Designing a nanobody against a TRM5/TYW2-type methyltransferase

The most distinctive residue of this site is a helical phenylalanine near the end of the target chain, just past a largely hydrophobic strand. The target is a SAM-dependent methyltransferase TRM5/TYW2-type domain-containing protein, possibly just one domain of it, and the binder is a 122-residue nanobody. Every structure and binding effect here is computed, not measured.

Target sequence: MYKKMNNQKKTKSYKDSIKIPQNLKKELPTSFDVIGDVLLIKLKDDMINYKKEIAQALLKNHKNVKTVCLIHPVSGELRIRKIEIIGGEKVTETIHKEYGLKFLVDVKKAYFSTRLANERKKITELVKNNEIVVDMFTGVAPFPIMIAKYAKPKIIYAFDKNKNAIKYAKENIKINNVLDKIELICTDALNIPQYLKERNMKVDRVIMNLPFSILKF

Starting nanobody: QVQLVESGGGLVQAGGSLRLSCAASGLTISYYFTGWFRQAPGKEREFVAAIAIDGITGYADSVKGRFTISRDNSKNTQYLQMNSLKPEDTAVYYCAAFPLVVHLAGSSPGYWGQGTQVTVSS

Folding the sequences together gives this model.
Amino acid sequence: MYKKMNNQKKTKSYKDSIKIPQNLKKELPTSFDVIGDVLLIKLKDDMINYKKEIAQALLKNHKNVKTVCLIHPVSGELRIRKIEIIGGEKVTETIHKEYGLKFLVDVKKAYFSTRLANERKKITELVKNNEIVVDMFTGVAPFPIMIAKYAKPKIIYAFDKNKNAIKYAKENIKINNVLDKIELICTDALNIPQYLKERNMKVDRVIMNLPFSILKF
Amino acid sequence: QVQLVESGGGLVQAGGSLRLSCAASGLTISYYFTGWFRQAPGKEREFVAAIAIDGITGYADSVKGRFTISRDNSKNTQYLQMNSLKPEDTAVYYCAAFPLVVHLAGSSPGYWGQGTQVTVSS
């Protein structure tokens, strides 16, 4: 009874429950990413002082979220984002579900984008039987795993230089029962052309999710 | 019939500014990894700036803090704002767009513009 009575108070938006000056409420983010049970947001500089209040409101409004993280801006090449826990549990490792698959990732240690879910499905539908596929920046292997699970590739070669990402990719291959179809290689993407040349491979399809430096093969 | 058309190049004094534009037709730039590359005489083409499909931007170290890449999706156009220009920024600047996936037997490769000359005088 008390649990249901506590749910009788509906909050339409997390913005309605935040205790901050009214003139600043319009500066609150309107969108954010949720990976598993971790919520990631960006804040303008003048909102940083309210990060804990914002995190509490987001936790209250999103009951499936256990951790709220702030994404800090970075400059330079397309880099892994710097994140800070601002509310909830002090755990950034999570499992994200997508199209019947499970992806273990620590958002502080490896790249994963929920915004590419539809692209992963579309590309999987394009893969012909017995294709050799290369994923140049595999991360925790979301593209290889979906292709291995729902298409019939010959083999997928999945590359990433980030050892932490490869560690999670190995676990994700086990979790989704696709061990026979994916070879993970921890190396710089610049080494991919030589790797393929040494094995005399004819690649049918290449997935290139960042950056331009190896488009020559 | 995909076209990327650069504009806004020209001659500028060191310390000056230019804004390059790249108008796209035959593709929707927000579905592509898009960016700018440049090639100076006698040198290899080099990366300048890019916007990933998920909106993250990146810059070469040589241009950080001076150049800003942006998109206007309603105009299907990307931009490169170049400030505090140096003579070593002199190059032909190319707009590029690359799909997330390439089918090597049957897919179109990445798309490139014809380039626009930027010359920075001392």

Numbering is sequential along each chain, not an antibody scheme. Initially, the binder's Phe33 (CDR1) and Ala50 (CDR2) rest against that phenylalanine, target Phe212. In CDR3, Leu100, Val102 and Leu104 form backbone hydrogen bonds with target Met208, Val206 and Asp204, respectively. All swaps are in the binder.

1. The binder is changed by Ala50Val, at a methyl group resting on target Phe212. Binding is predicted to suffer, so the starting design stays. The variant cannot be placed reliably on the target; perhaps a branched side chain is too bulky here.

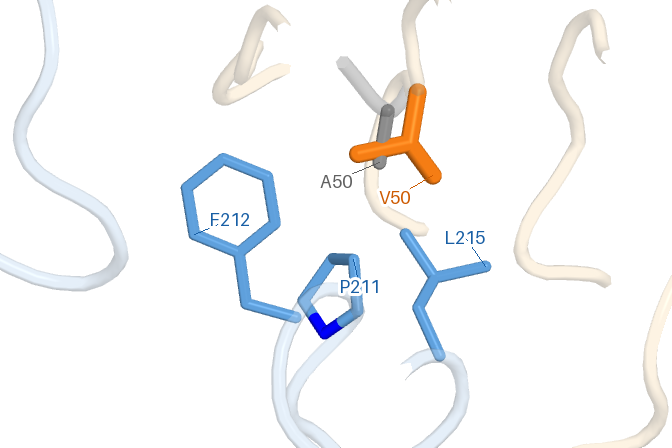
Ala50Val near target Pro211, Phe212 and Leu215, with the old side chain gray, the new one orange and target residues blue. In every panel, a dashed line is a polar contact in that particular model; only those that persist from model to model count as bonds in the text.

2. Val101Ser replaces a CDR3 valine lying against target Ile123 and Arg205. It yields a binder predicted to grip far more firmly, which becomes the best design so far. Serine keeps the Ile123 contact and hydrogen-bonds to Arg205, so a small polar group seems to suit this partly charged spot. Nearby, binder Leu104 gains packing on target Asp204, while binder Val102 loses it on target Met208.

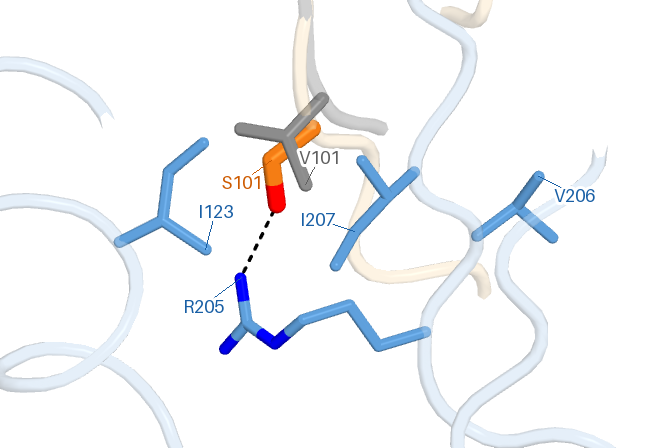
Val101Ser with target Ile123, Arg205, Val206 and Ile207.

3. Phe33Asn + Gly58Leu + Leu104Val alters a ring touching target Leu210, Phe212 and Leu215, a CDR2 glycine grazing Phe212, and a leucine contacting Val203, Asp204 and Val206. Predicted affinity is far lower than that of the best design so far. The binder shifts: Asn33 hydrogen-bonds to the backbone of target Met208 but leaves Phe212 and Leu215, as do binder Ala50 and Phe47, respectively. Losing that hydrophobic patch plausibly hurts, though no single swap can be blamed.

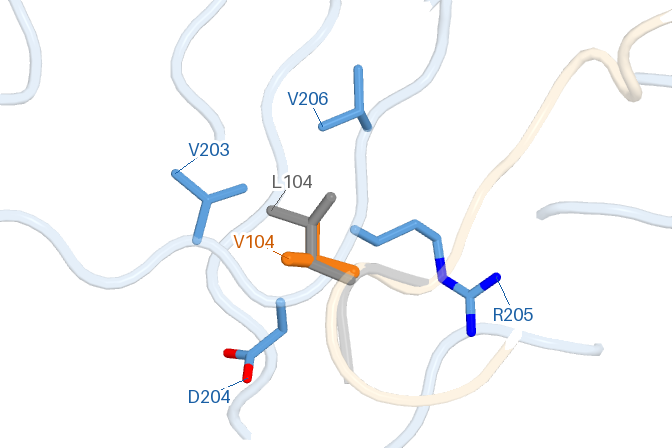
Leu104Val with target Val203, Asp204, Arg205 and Val206.

4. Gly58Ile adds a branched side chain where glycine only brushes target Phe212. The computed verdict is reduced binding. Ile58 reaches target Phe137 in a shifted pose, but binder Phe33 and Ala50 both come off Phe212. New contacts with target Met208, Pro211 and Ile214 apparently fail to compensate.

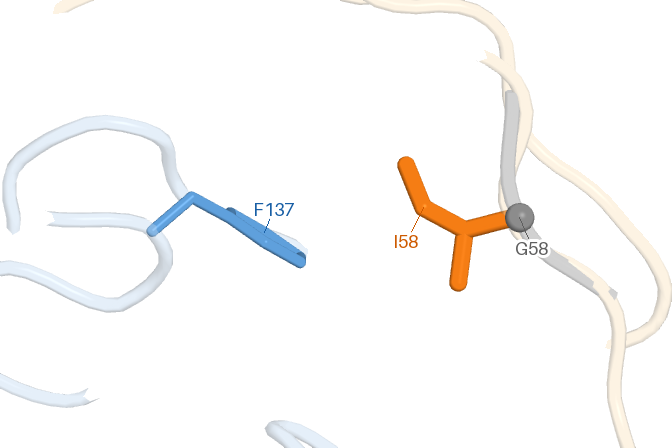
Gly58Ile with target Phe137, the old binder laid onto the new pose.

5. Phe33Asn + Ser101Ala + Pro109Leu replaces the ring on target Phe212, the hydroxyl bonded to Arg205 and a CDR3 proline skimming Met208. All told, the variant is predicted to bind much more weakly. Asn33 and Leu109 make only marginal contact, and Ala101 touches target Ile123 and Ile207 but cannot form serine's hydrogen bond. The missing ring and hydroxyl are both reasonable suspects.

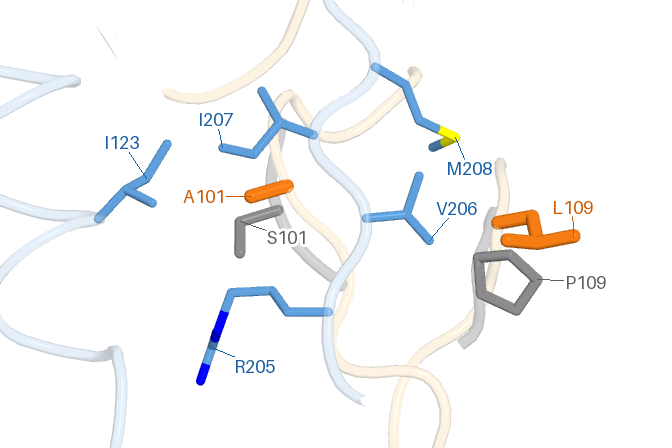
Ser101Ala and Pro109Leu with target Ile123, Arg205, Ile207 and Met208.

6. Pro109Glu changes only the proline at the fringe of target Met208. It goes down as a much worse binder in the prediction. Glu109 finds no lasting partner, and binder Phe98 and Pro99 lose target Leu210 and Met208, respectively, although Val102 regains Met208. The proline may help hold CDR3 in shape.

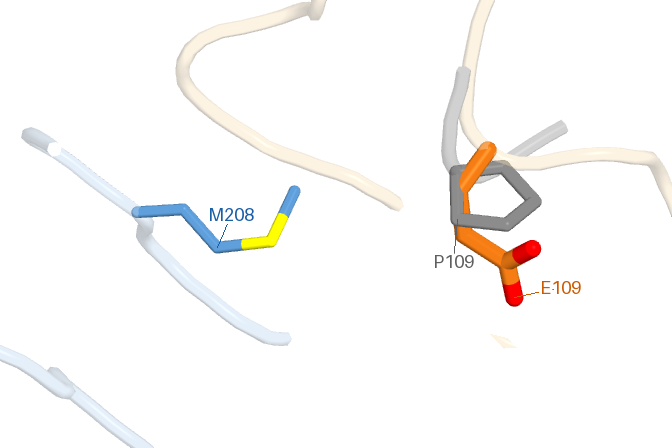
Pro109Glu with target Met208.

7. The binder is changed by Thr57Asn + Val102Pro, at a CDR2 threonine grazing target Gly76 and Phe212 and a valine whose backbone pairs with target Val206. What follows is a large predicted impairment. No dependable pose emerges. Proline lacks a backbone NH and could disrupt the strand pairing, but its effect cannot be separated from that of Asn57.

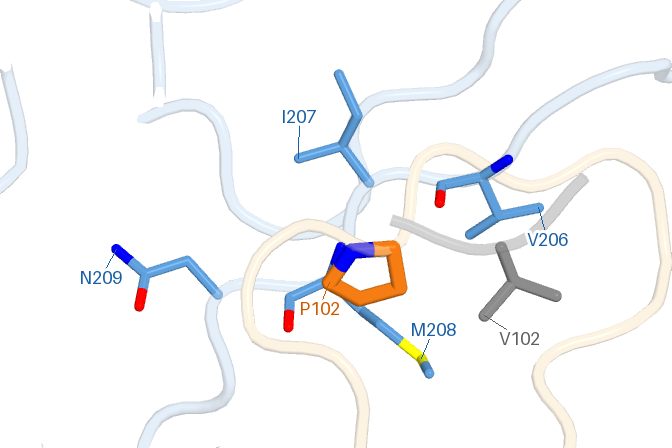
Val102Pro with target Val206 through Asn209, the variant laid onto the earlier design's pose.

8. Gly58Phe puts a ring on the glycine beside target Phe212. It yields a binder expected to grip less firmly than the best design so far. Phe58 settles against target Phe137 and Leu210, but the binder moves, taking its Phe33 off target Phe212 and Leu215 and its Phe47 off Leu215. The new packing seems a poor trade for the old.

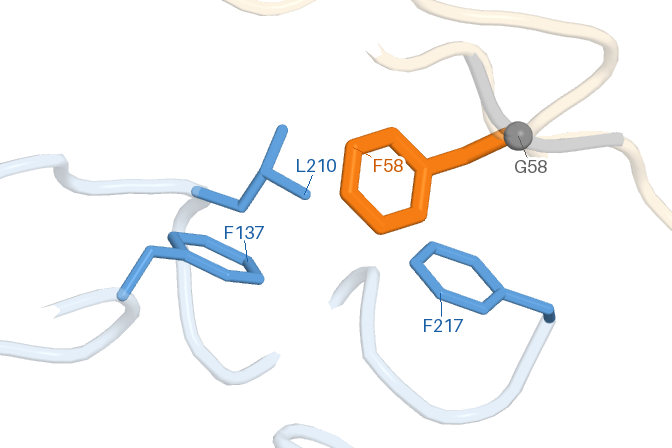
Gly58Phe with target Phe137, Leu210 and Phe217, the old binder laid onto the new pose.

9. Gly58Pro exchanges the same flexible glycine, in faint contact with target Phe212, for the most constrained residue. The variant's modelled affinity is far lower. With no trustworthy pose, contacts cannot explain this, though proline may distort the backbone of CDR2.

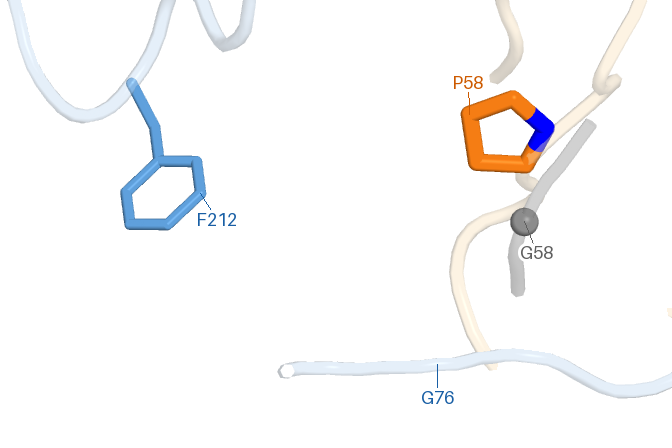
Gly58Pro with target Gly76 and Phe212.

10. Leu104Val, now alone, shortens the side chain lying on target Val203, Asp204 and Val206. The predicted verdict is essentially unchanged binding, and the swap is not kept. Val104 retains packing and the backbone bond with Asp204, while binder Val102 regains target Met208. Leucine's extra reach looks dispensable, which suggests that the loss in trial 3 involves the other swaps.

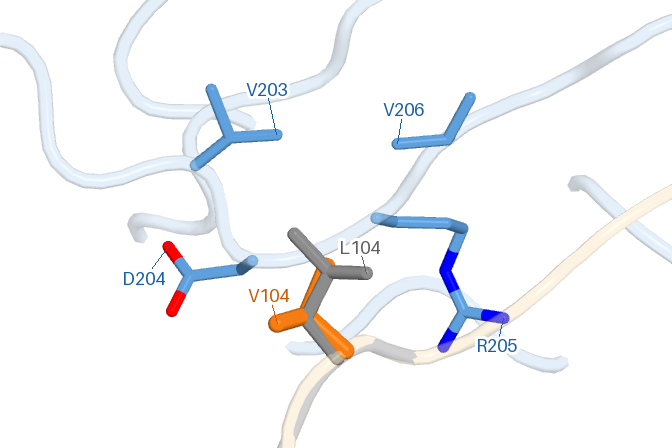
Leu104Val beside target Val203 through Val206.

11. Val102Tyr enlarges the residue whose backbone bonds to target Val206. All told, the variant is computed to bind more weakly. Tyr102 keeps that bond and leans on target Val206 and Met208, but binder Pro99 loses Met208 and binder Leu104 no longer packs against Asp204. The ring may make its contacts at its neighbours' expense.

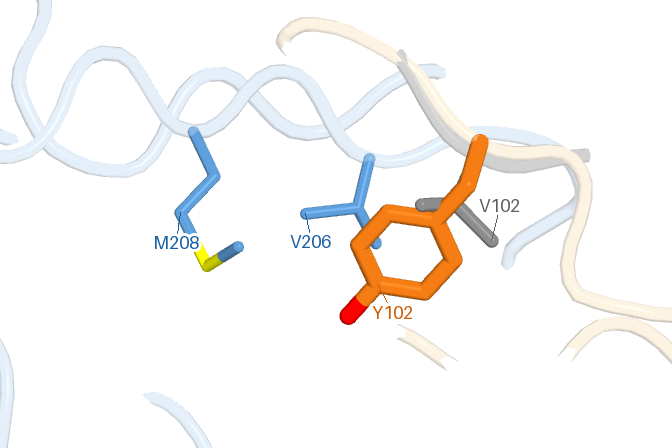
Val102Tyr with target Val206 and Met208.

12. Leu100Asn replaces a leucine nestled among target Glu119, Ile123, Phe143 and Asn209, with its backbone bonded to Met208. The prediction marks it as a far worse binder. Its placement on the target is uncertain. Asparagine is close to leucine in size, so the likely problem is burying a polar amide against Ile123 and Phe143.

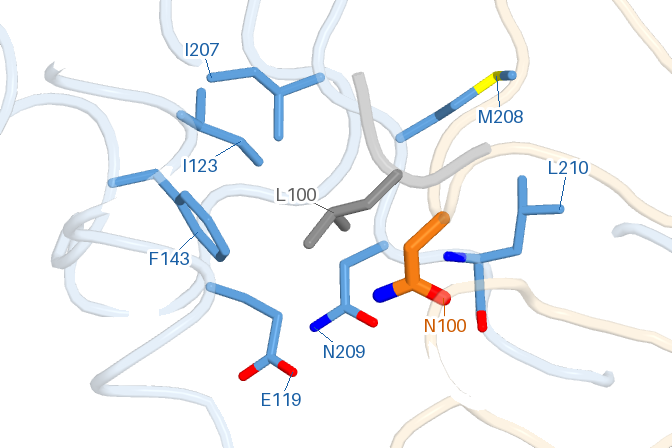
Leu100Asn with target Glu119, Ile123, Phe143 and Asn209, the variant laid onto the earlier design's pose.

13. The binder is changed by Val102Ile + Leu104Phe, enlarging the residues paired with target Val206 and Asp204. The predicted result is impaired binding. The backbone bonds survive and Ile102 reaches target Met208, while Phe104 covers Val203 and Val206 but stops packing against Asp204. Added bulk may fit less well, but these modest changes do not clearly explain the loss.

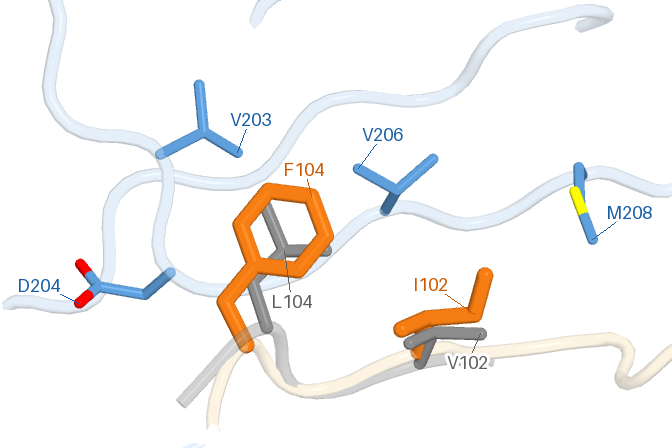
Val102Ile and Leu104Phe with target Val203, Asp204, Val206 and Met208.

14. Gly58Val places a small branched residue at the glycine bordering target Phe212. It yields a binder predicted to grip far less firmly. Val58 hardly reaches target Leu210, and the pose shifts. Binder Phe47 moves from target Leu215 to Phe212, and binder Phe33 loses both. Even a modest side chain here appears to unseat the aromatic packing.

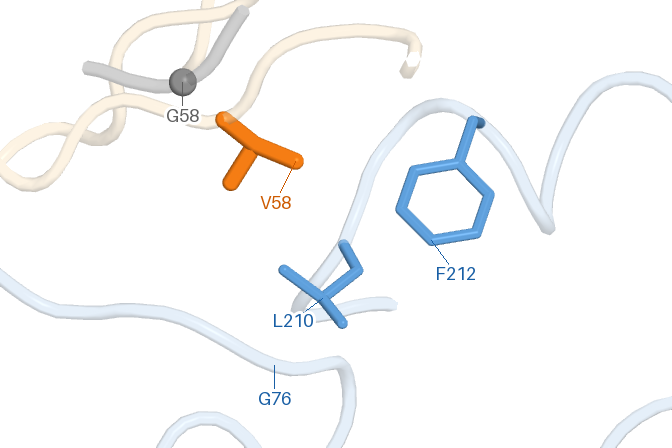
Gly58Val with target Gly76, Leu210 and Phe212.

15. Gly58Met + Ser101Glu changes that glycine near target Phe212 and the serine bonded to target Arg205. Computed affinity is far below that of the best design so far. Glu101 forms a salt bridge with Arg205, and Met58 contacts target Phe137 and Leu210. However, the binder shifts and its Phe33 and Phe47 lose the same contacts as in trial 8. That points to position 58, though glutamate is untested alone.

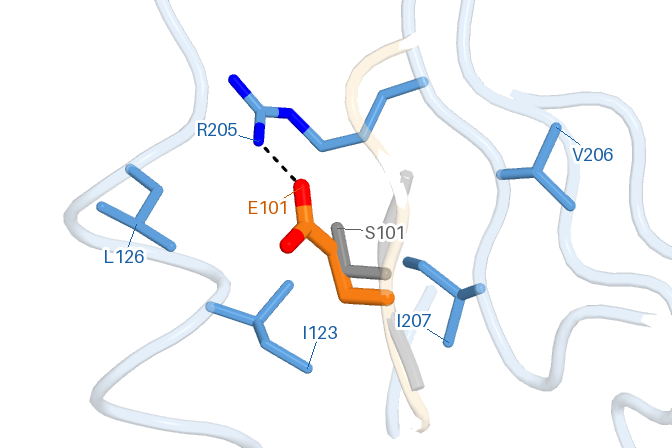
Ser101Glu with target Ile123, Leu126 and Arg205.

16. Ile53Val + Leu104Met + Ser107Gly alters a CDR2 isoleucine on target Leu116, the leucine on Val203, Asp204 and Val206, and a CDR3 serine with no stable target contact. The verdict is improved predicted binding, and all three swaps carry forward. Each new residue has the same contacts, or lack of them, as the old, so the gain has no obvious source. Flexible methionine might fit better, or glycine might relax the loop.

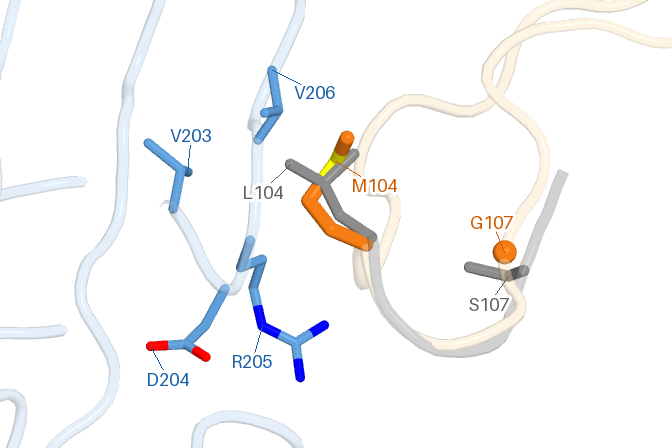
Leu104Met and Ser107Gly with target Val203 through Val206.

17. Tyr31Ser + His103Asp replaces a CDR1 tyrosine hydrogen-bonded to target Lys122 and a CDR3 histidine loosely touching target Glu131, Asp204 and Arg205. All told, the variant is predicted to bind more strongly than the best design so far, and both swaps are kept. Ser31 hydrogen-bonds to target Glu119, Asp103 forms a salt bridge with target Lys128, and binder Ile56 picks up target Arg81. Better-matched polar partners probably help, but neither swap can take sole credit.

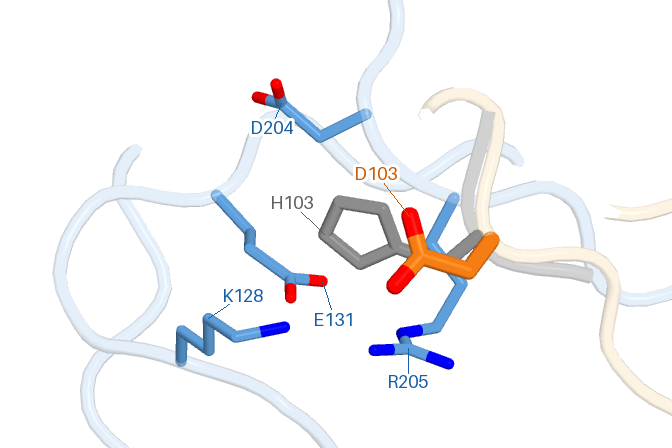
His103Asp with target Lys128, Glu131, Asp204 and Arg205.

The overall best design comes from trial 17 and carries Tyr31Ser + Ile53Val + Val101Ser + His103Asp + Leu104Met + Ser107Gly. It is predicted to bind far better than the start, with a confidently modelled interface.

Final nanobody: QVQLVESGGGLVQAGGSLRLSCAASGLTISSYFTGWFRQAPGKEREFVAAIAVDGITGYADSVKGRFTISRDNSKNTQYLQMNSLKPEDTAVYYCAAFPLSVDMAGGSPGYWGQGTQVTVSS

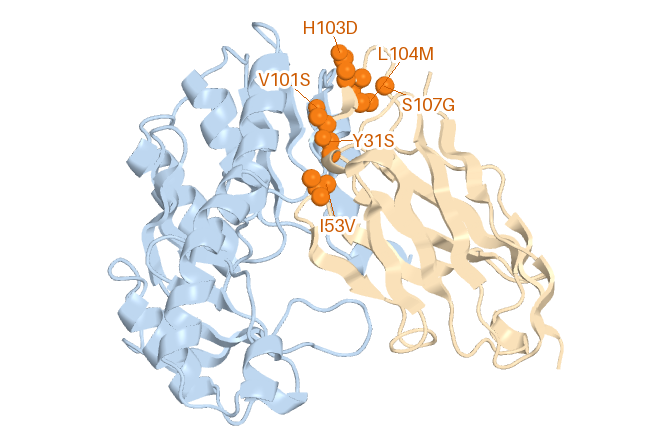
The whole final complex, with the target pale blue, the binder pale orange and side chains that differ from the start as orange spheres.

So what does this target want? The predictions favor a CDR3 whose backbone at positions 100, 102 and 104 pairs with target Met208, Val206 and Asp204. Along that stretch, they favor hydrophobic leucine at 100, serine at 101 to hydrogen-bond with target Arg205, and compact valine at 102. Position 104 is more tolerant: valine matches leucine, and methionine appears in an improved combination.

They also favor keeping binder Phe33 on target Leu210, Phe212 and Leu215, with small Ala50 against Phe212 and framework Phe37 and Phe47 on Leu215. Around this core, binder Asp54 bonds to target Tyr111, while Ser31 and Asp103, tested only together, meet target Glu119 and Lys128.

Above all, the predictions argue against replacing binder Gly58, since every variant that does so shifts or loses the pose and fares worse. They also disfavor valine at 50, asparagine at 100, tyrosine at 102 and glutamate at 109, as well as the tested combinations carrying asparagine at 33 or proline at 102. Here, a new contact is not predicted to pay if it pulls the binder's aromatic packing off target Phe212 and Leu215.